# Designing a nanobody against a bacterial LAGLIDADG domain-containing protein

A tryptophan on a beta strand is the landmark of this site, offering a binder both a broad aromatic ring and a stretch of backbone for hydrogen bonding. The target is a bacterial homing endonuclease LAGLIDADG domain-containing protein, possibly just one domain of it. All structures and binding effects described here come from computation, not from experiment.

Target sequence: MQGNKTLVNAPEDKVFWVHDGPKLRNLVDLRDLLQGLKESMFKFHVSEAKNDFANWINDVLGEAELAKKLRKIKSKRYTFKALNNYLVDHFGV

Starting nanobody: QVQLVESGGGLVQAEGSLRLSCLVSGDSLNIYEMGWYRQAPGKQREFVARIKSNGDIEYADSVRGRFTISKDNSKKTLYLQMGSLQPEDTAVYYCRLQGYLVYWGQGTQVTVSS

Predicted complex (target, then binder):
């Protein structure tokens, strides 16, 4: 079976506001962000205590499996890899 | 989930003072910005004051010098001290927090009589 789920866009009032950065509407926007995001800005959102991206993915985009995977990762590089693999495998993008 | 509850509104005489409070409750937050907005009848909601994550404070021109925004992190409370109130300040005042999501309170009514 194809892993071609349709991307969900966050409602306008629940878009992700990157600190000192753009707004994100969906998982593809997050993947694009991670390629160029400064390490300091990544660490602002992902720390030992919390993962803002994972929280948003779970609570707004409804991708609980992905959120669970990302909570285990503290590296920007590995976060990108996990997100990209998930998008390719489940959404075909 | 973050919840915001404003209090401290009411009826006050022109030239009087009020202090609004916004109690923040819920999960741990990386808040970039905390602020106050207001909406008078028939008007769009407008910016009043904000504190940015770096501590910088901004005021709308119409309130500069009369209002003071502050916060108490130990009480998880944002304040707006309003002085020299005028009838034009009559509005519902809303607390707004911005982290990776934006949160609004339900508002508190401020009515300034002449």
């Amino acid at each position: 079976m194809q892993g071609n789920k349709t991307l969900v866009n966050a409602p306008e009032d629940k878009v992700f506001w990157v600190h000192d950065g753009p707004k994100l509407r969906n998982l593809v926007d997050l993947r694009d962000l991670l390629q160029g995001l400064k390490e300091s800005m990544f660490k602002f959102h992902v720390s030992e205590a919390k993962n803002d991206f994972a929280n948003w993915i779970n609570d707004v985009l409804g991708e609980a499996e992905l959120a669970k995977k990302l909570r285990k990762i503290k590296s920007k590089r590995y976060t990108f890899k996990a997100l990209n693999n998930y998008l390719v495998d489940h959404f075909g993008v | 989930q973050v919840q915001l509850v404003e209090s401290g509104g009411g009826l006050v005489q022109a030239e009087g003072s009020l202090r609004l409070s916004c109690l923040v409750s819920g999960d741990s937050l990386n808040i970039y910005e905390m602020g106050w907005y207001r909406q008078a009848p028939g008007k769009q909601r407008e910016f009043v004051a904000r504190i940015k994550s770096n501590g910088d404070i901004e005021y709308a021109d119409s309130v500069r010098g009369r209002f003071t925004i502050s916060k108490d992190n130990s009480k998880k409370t944002l304040y707006l001290q309003m002085g020299s109130l005028q009838p034009e300040d009559t509005a519902v005042y809303y607390c707004r927090l911005q982290g990776y999501l934006v949160y609004w309170g339900q508002g508190t009514q401020v009515t300034v009589s002449s």

Residues are numbered sequentially along each chain, not by an antibody scheme. The nanobody begins with two loops on the target. In CDR1, Asn30 touches the target's Phe44 and hydrogen-bonds to its backbone. Tyr32 bonds to the backbone of the target's tryptophan, Trp17, and lies against Trp17, His19 and Phe44.

In CDR3, Gln98 rests on the target's Trp17 and Leu101 on its Lys14. Tyr100 sits against the target's Phe16, Asp52 and Trp56, and forms a backbone-to-backbone hydrogen bond with Trp17.

Each design mutates the best nanobody so far, called the parent, and is compared with it.

## 1. Asn30 to Met, Leu101 to Thr

What happens when CDR1 trades an amide for methionine and CDR3 trades leucine for threonine?

Result: Predicted affinity decreases sharply, and the nanobody cannot be placed reliably. Methionine cannot repeat the side-chain hydrogen bond to the target's Phe44, and threonine offers its Lys14 less nonpolar surface. Either could matter.

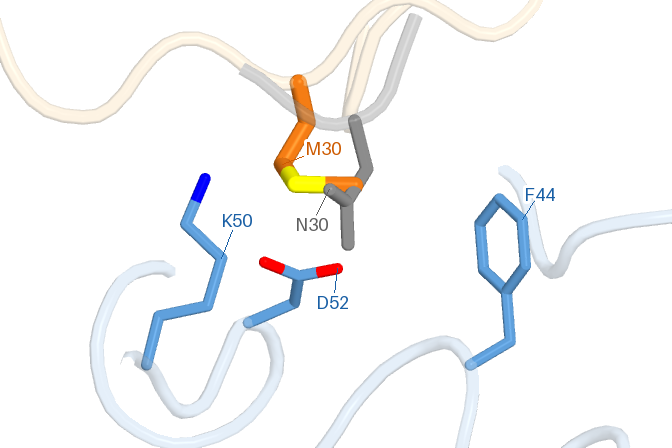
Asn30 to Met, laid onto the parent's pose near the target's Phe44, Lys50 and Asp52, with the old side chain gray, the new one orange and target residues blue. Throughout, dashed lines are the polar contacts of just the one model drawn; the description keeps to bonds found in a majority of the models.

## 2. Gly99 to Ala, Tyr100 to His

How does CDR3 respond to an added methyl group and a smaller ring?

Result: Computed binding is about the same, and the parent stays. Ala99 grazes the target's Trp17, as glycine does. His100 loses the target's Trp56 but keeps Phe16, Asp52 and the backbone bond to Trp17, suggesting that another flat ring can do much of tyrosine's job.

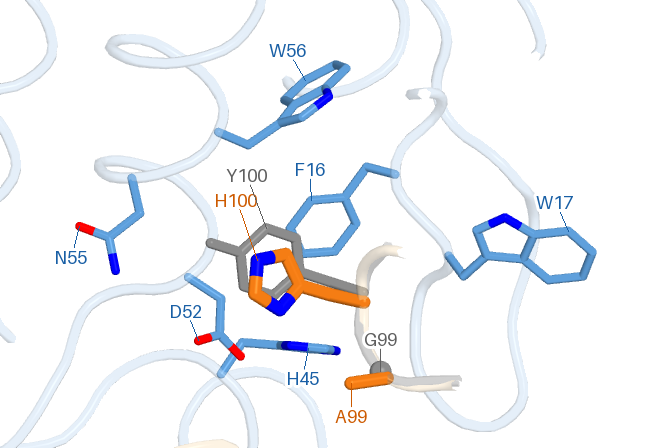
Tyr100 to His and Gly99 to Ala, with the target's Phe16, Trp17, Asp52 and Trp56.

## 3. Leu29 to Ile, Tyr100 to Ile

What does an isoleucine in each loop do?

Result: This design is expected to be a much weaker binder, and no dependable complex emerges. The parent's Leu29 only brushes the target's Lys50, whereas Tyr100 has several partners. Losing the ring is the likelier cause, though this pair cannot prove it.

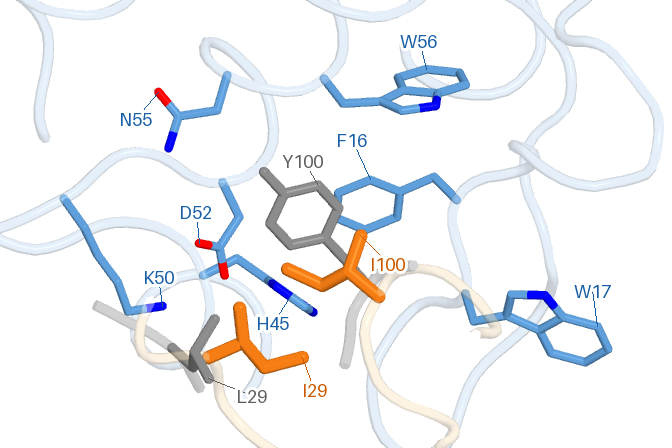
Tyr100 to Ile and Leu29 to Ile, with the target's Phe16, Lys50, Asp52 and Trp56.

## 4. Asn30 to Gly, Tyr32 to Gln

How does CDR1 fare with less bulk at both positions?

Result: Predicted affinity increases, and this design becomes the parent. Gly30 gives up the hydrogen bond to the target's Phe44 and now just skims it. Gln32 no longer lies against the target's Trp17, but still bonds to its backbone and touches His19 and Phe44. The nanobody's Leu29 settles against the target's Lys50, so the slimmer loop may seat more comfortably.

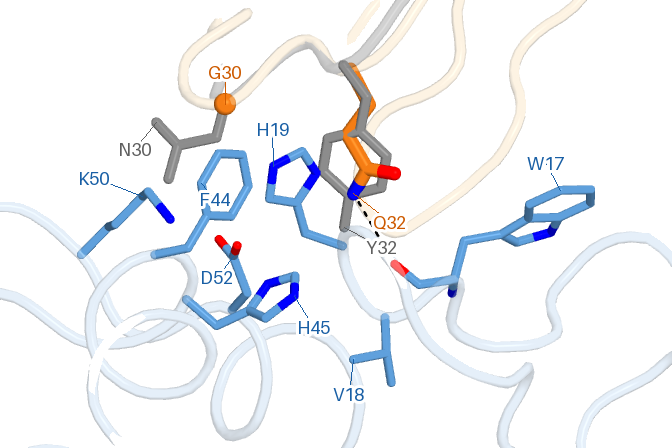
Tyr32 to Gln and Asn30 to Gly, with the target's Trp17, His19, Phe44 and Lys50.

## 5. Leu29 to Phe, Arg96 to Trp

What follows from adding an aromatic ring to each loop?

Result: Computed binding goes down steeply, leaving the pose uncertain. In the parent, Leu29 rests on the target's Lys50 and Arg96 grazes its Trp17. Rigid rings may fit these places poorly, and the arginine's charge is lost too.

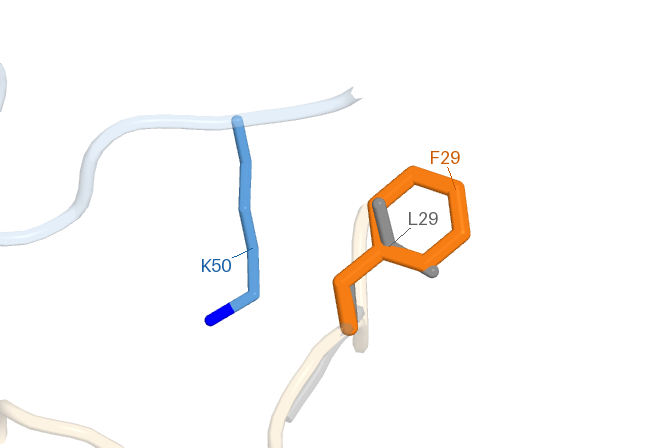
Leu29 to Phe beside the target's Lys50.

## 6. Gly30 to Ala, Gln32 to Pro

What is the effect of stiffening CDR1?

Result: The pair is expected to hurt badly, and no trustworthy pose is found. Proline has no donor to replace glutamine's bond to the target's Trp17 backbone. Both mutations also restrict the loop's shape, so the cause may be shared.

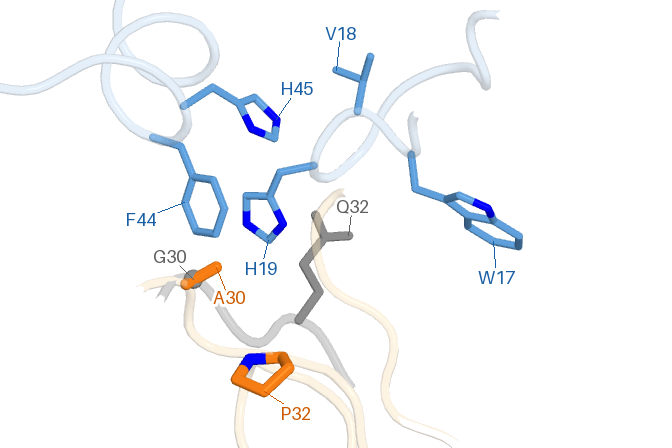
Gln32 to Pro and Gly30 to Ala, laid onto the parent's pose near the target's Trp17, His19 and Phe44.

## 7. Gly99 to Tyr, Tyr100 to Arg

What if CDR3 carries its tyrosine one place earlier, followed by arginine?

Result: Predicted affinity falls a long way, and the placement becomes unreliable. Arginine could in principle pair with the target's Asp52, but may be a poor substitute for a ring against its Phe16 and Trp56. The share due to Tyr99 is unknown.

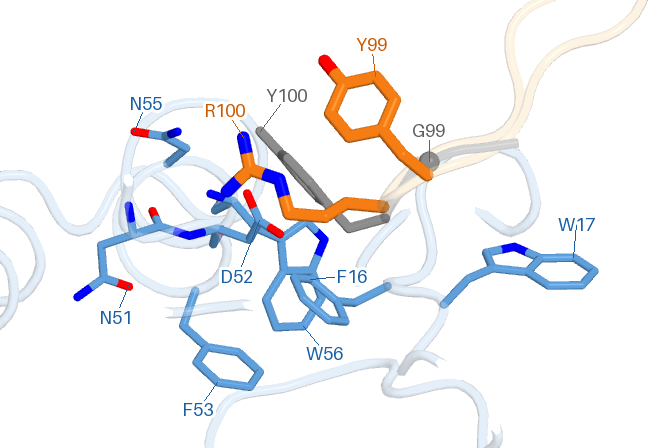
Tyr100 to Arg and Gly99 to Tyr, laid onto the parent's pose near the target's Phe16, Trp17, Asp52 and Trp56.

## 8. Arg96 to Asn, Gln98 to Thr

How do shorter polar side chains behave beside the target's tryptophan?

Result: A much weaker binder is expected, with no settled pose. The parent's Gln98 lies on the target's Trp17 while Arg96 brushes it. The replacements may be too short to reach the ring.

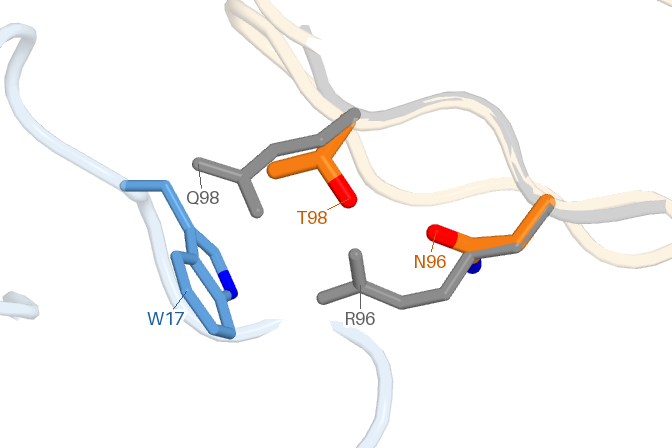
Gln98 to Thr and Arg96 to Asn, laid onto the parent's pose beside the target's Trp17.

## 9. Tyr100 to Leu, Leu101 to Thr

What happens with smaller, nonaromatic residues at these neighboring CDR3 positions?

Result: Computed binding drops heavily, and the complex cannot be modelled with confidence. Leucine is hydrophobic but lacks the flat face that tyrosine presents to the target's Phe16 and Trp56. Thr101 may also cover the target's Lys14 less well.

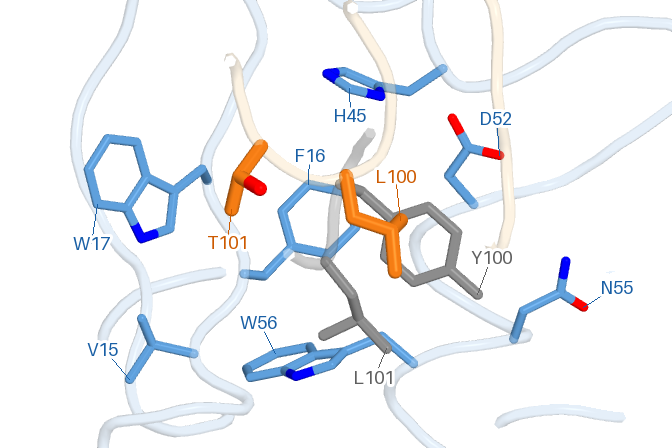
Tyr100 to Leu and Leu101 to Thr, with the target's Phe16, Trp17, Asp52 and Trp56.

## 10. Arg96 to Lys

Are the two positively charged side chains interchangeable here?

Result: Predicted affinity decreases. Arginine's light touch on the target's Trp17 is gone, and lysine finds no lasting partner. Since the charge is preserved, arginine's reach or flat guanidinium group probably matters.

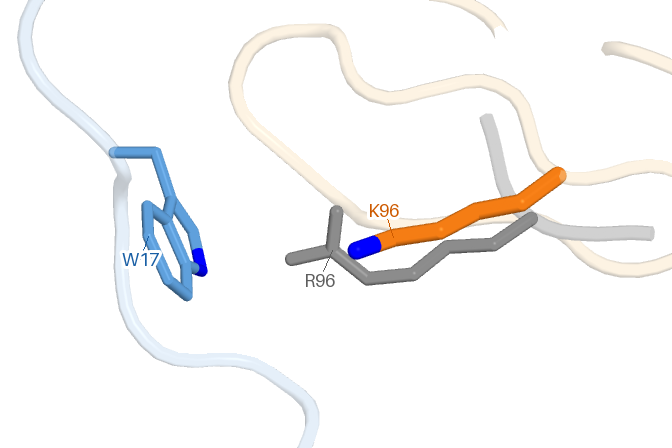
Arg96 to Lys beside the target's Trp17.

## 11. Met34 to Ile, Glu58 to Asn

What comes of mutating a CDR1 and a CDR2 residue away from the interface?

Result: The pair is expected to help, and this design becomes the parent. Neither position contacts the target steadily, before or after. Elsewhere, Tyr100 gains the target's Asn55 while Leu29 loosens from its Lys50. The effect seems indirect, and neither mutation can be credited alone.

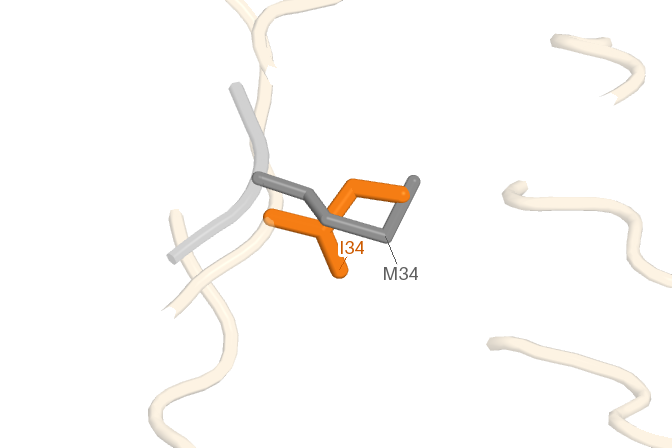
Met34 to Ile, with no target residue close enough to be drawn.

## 12. Tyr100 to Asp, Leu101 to Phe

What does an acid followed by an aromatic ring do in CDR3?

Result: Computed binding goes far down, with no credible pose. Aspartate removes the ring and would put negative charge near the target's Asp52, plausibly repelling it. The effect of Phe101 near the target's Lys14 cannot be separated out.

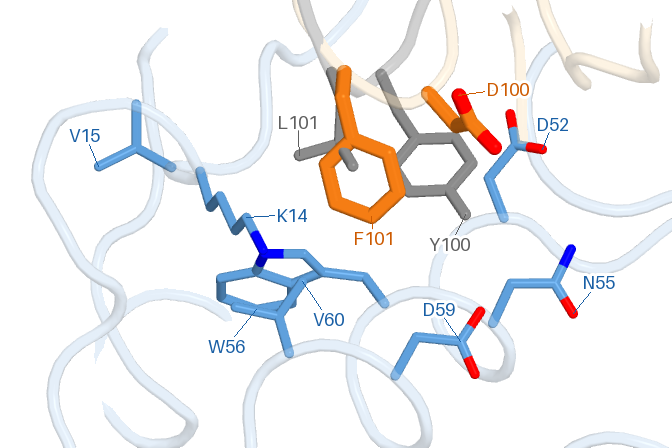
Tyr100 to Asp and Leu101 to Phe, laid onto the parent's pose near the target's Lys14, Asp52, Asn55 and Trp56.

## 13. Gly30 to Asn

What happens when the original asparagine returns?

Result: This design is expected to be a weaker binder. Asn30 restores the hydrogen bond to the target's Phe44 backbone and presses on Phe44 and Lys50, which glycine only skims. However, the nanobody's Tyr100 loses the target's Asn55. A local gain may come at the cost of the overall fit.

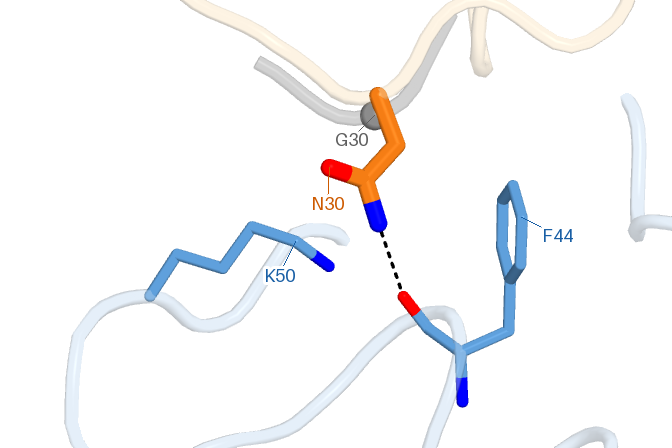
Gly30 to Asn beside the target's Phe44 and Lys50.

## 14. Leu101 to Val

How does a shorter hydrophobic side chain compare?

Result: Predicted affinity goes down. Valine still touches the target's Lys14, so the contacts do not explain the loss. Leucine's extra reach may cover the lysine's hydrocarbon stem better.

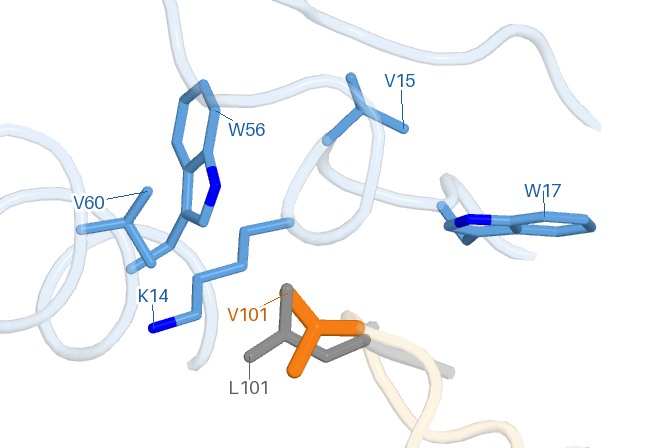
Leu101 to Val, with the target's Lys14, Val15, Trp17, Trp56 and Val60.

## 15. Leu29 to Val, Gly30 to Leu

What if CDR1's hydrophobic bulk shifts one position along?

Result: A large decrease in affinity is predicted. Val29 loses leucine's faint contacts with the target's Ala49 and Lys50, while Leu30 leans on its Phe44 and Lys50. As in design 13, a side chain at position 30 coincides with Tyr100 losing the target's Asn55, though Val29 may contribute.

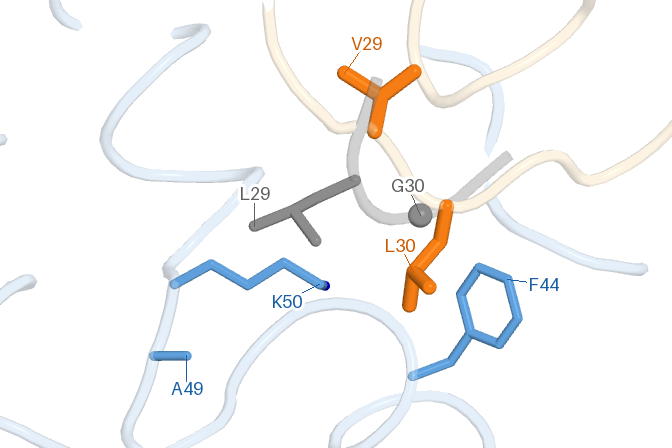
Gly30 to Leu and Leu29 to Val, with the target's Phe44, Ala49 and Lys50.

## 16. Leu29 to Lys, Arg96 to Gly

What results from adding a positive charge to CDR1 and removing one from CDR3?

Result: The mutations are expected to hurt greatly. Lys29 brushes the target's Ala49 and Lys50 as leucine does, but brings like charges close together. Gly96 loses touch with the target's Trp17, echoing design 10.

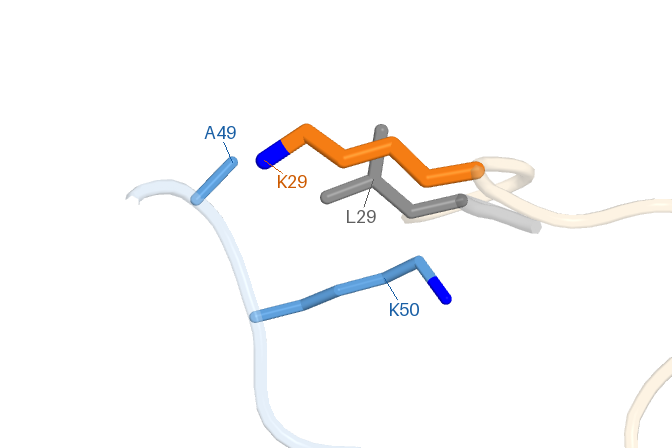
Leu29 to Lys beside the target's Ala49 and Lys50.

## 17. Gly99 to Arg

How does a long, charged side chain fare just before Tyr100?

Result: Computed binding goes up, and this design becomes the parent. Arg99 keeps glycine's slight contact with the target's Trp17 and also just reaches its Asp52. No salt bridge is seen, but looser attraction between the opposite charges could explain the gain.

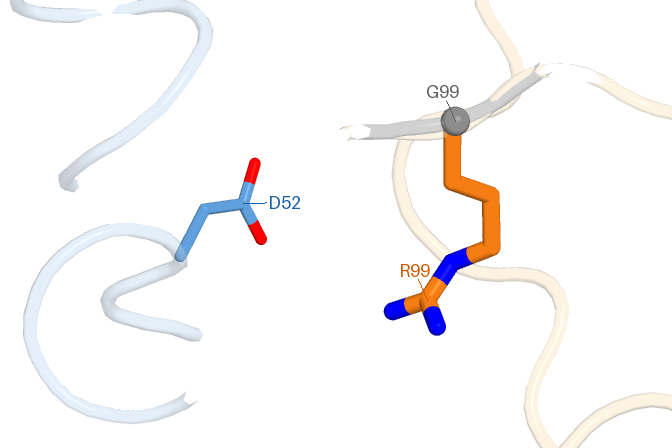
Gly99 to Arg beside the target's Asp52.

## 18. Gln32 to Leu

What changes when a hydrocarbon of similar size replaces the amide?

Result: Predicted affinity decreases greatly. Leu32 still lies against the target's His19 and Phe44 but cannot hydrogen-bond to its Trp17 backbone. That bond appears important, since even a new salt bridge from the nanobody's Arg99 to the target's Asp52 does not compensate.

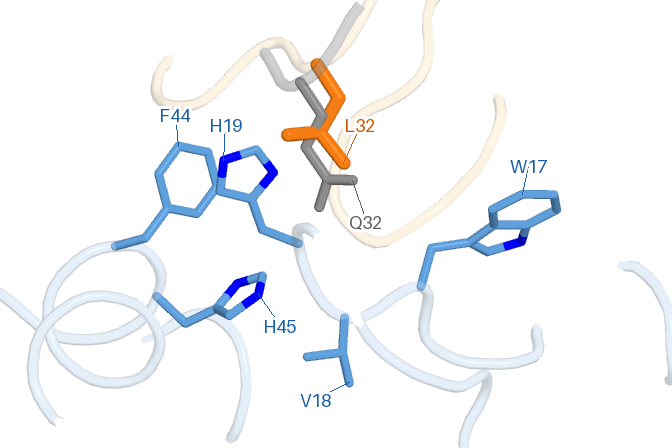
Gln32 to Leu, with the target's Trp17, His19 and Phe44.

## 19. Leu29 to Arg, Tyr100 to His

What does histidine at position 100 do when paired with arginine in CDR1?

Result: This design is expected to be a far weaker binder. Arg29 bonds to the target's Ala49 backbone and lies against its like-charged Lys50, and Arg99 forms a salt bridge with its Asp52. His100 keeps the target's Phe16, Asp52 and the Trp17 backbone bond, but loses Asn55 and Trp56. Histidine's tolerance in design 2 casts suspicion on Arg29, although the parent has since changed.

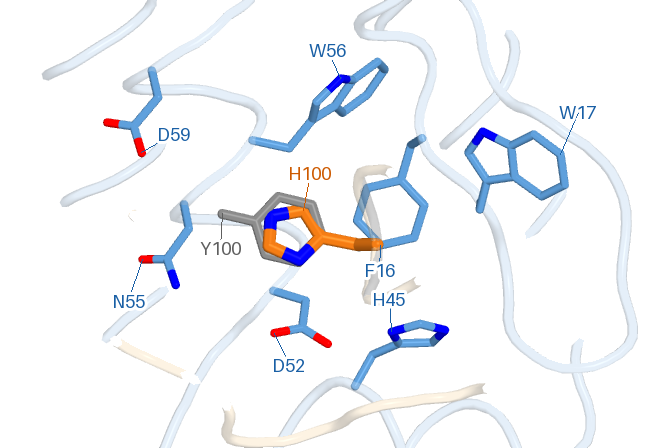
Tyr100 to His, with the target's Phe16, Trp17, Asp52, Asn55 and Trp56.

## What does this target want from a binder?

Design 17 is the best overall, with a confidently modelled interface and predicted binding far stronger than at the start. It carries Asn30 to Gly, Tyr32 to Gln, Met34 to Ile, Glu58 to Asn and Gly99 to Arg.

Final nanobody: QVQLVESGGGLVQAEGSLRLSCLVSGDSLGIQEIGWYRQAPGKQREFVARIKSNGDINYADSVRGRFTISKDNSKKTLYLQMGSLQPEDTAVYYCRLQRYLVYWGQGTQVTVSS

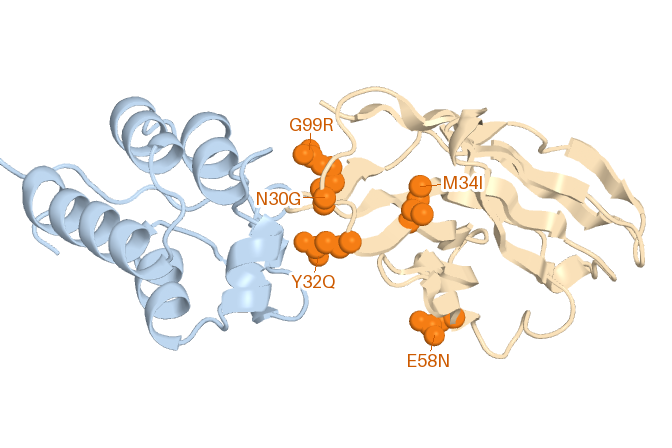
The final complex, with the target pale blue, the nanobody pale orange and side chains that differ from the start as orange spheres.

The predictions favor a binder built around the target's Trp17. Nanobody position 32 needs a side chain that can hydrogen-bond to that residue's backbone, as glutamine does while touching the target's His19 and Phe44. Position 100 adds a backbone bond and suits a flat ring, with tyrosine reaching the target's Phe16, Asp52, Asn55 and Trp56. Gln98 and Val102 lie against Trp17, and Leu101 covers the target's Lys14.

Around this core, the predictions favor glycine at nanobody position 30, arginine at 96 and arginine at 99, near the target's Asp52. Ile34 and Asn58 are supported only as a pair.

They disfavor losing the donor at 32, shortening Leu101 and replacing Arg96. Paired mutations argue, less firmly, against nonaromatic residues at 100 and positive charge at 29, beside the target's Lys50. An extra hydrogen bond or salt bridge does not by itself mean stronger predicted binding.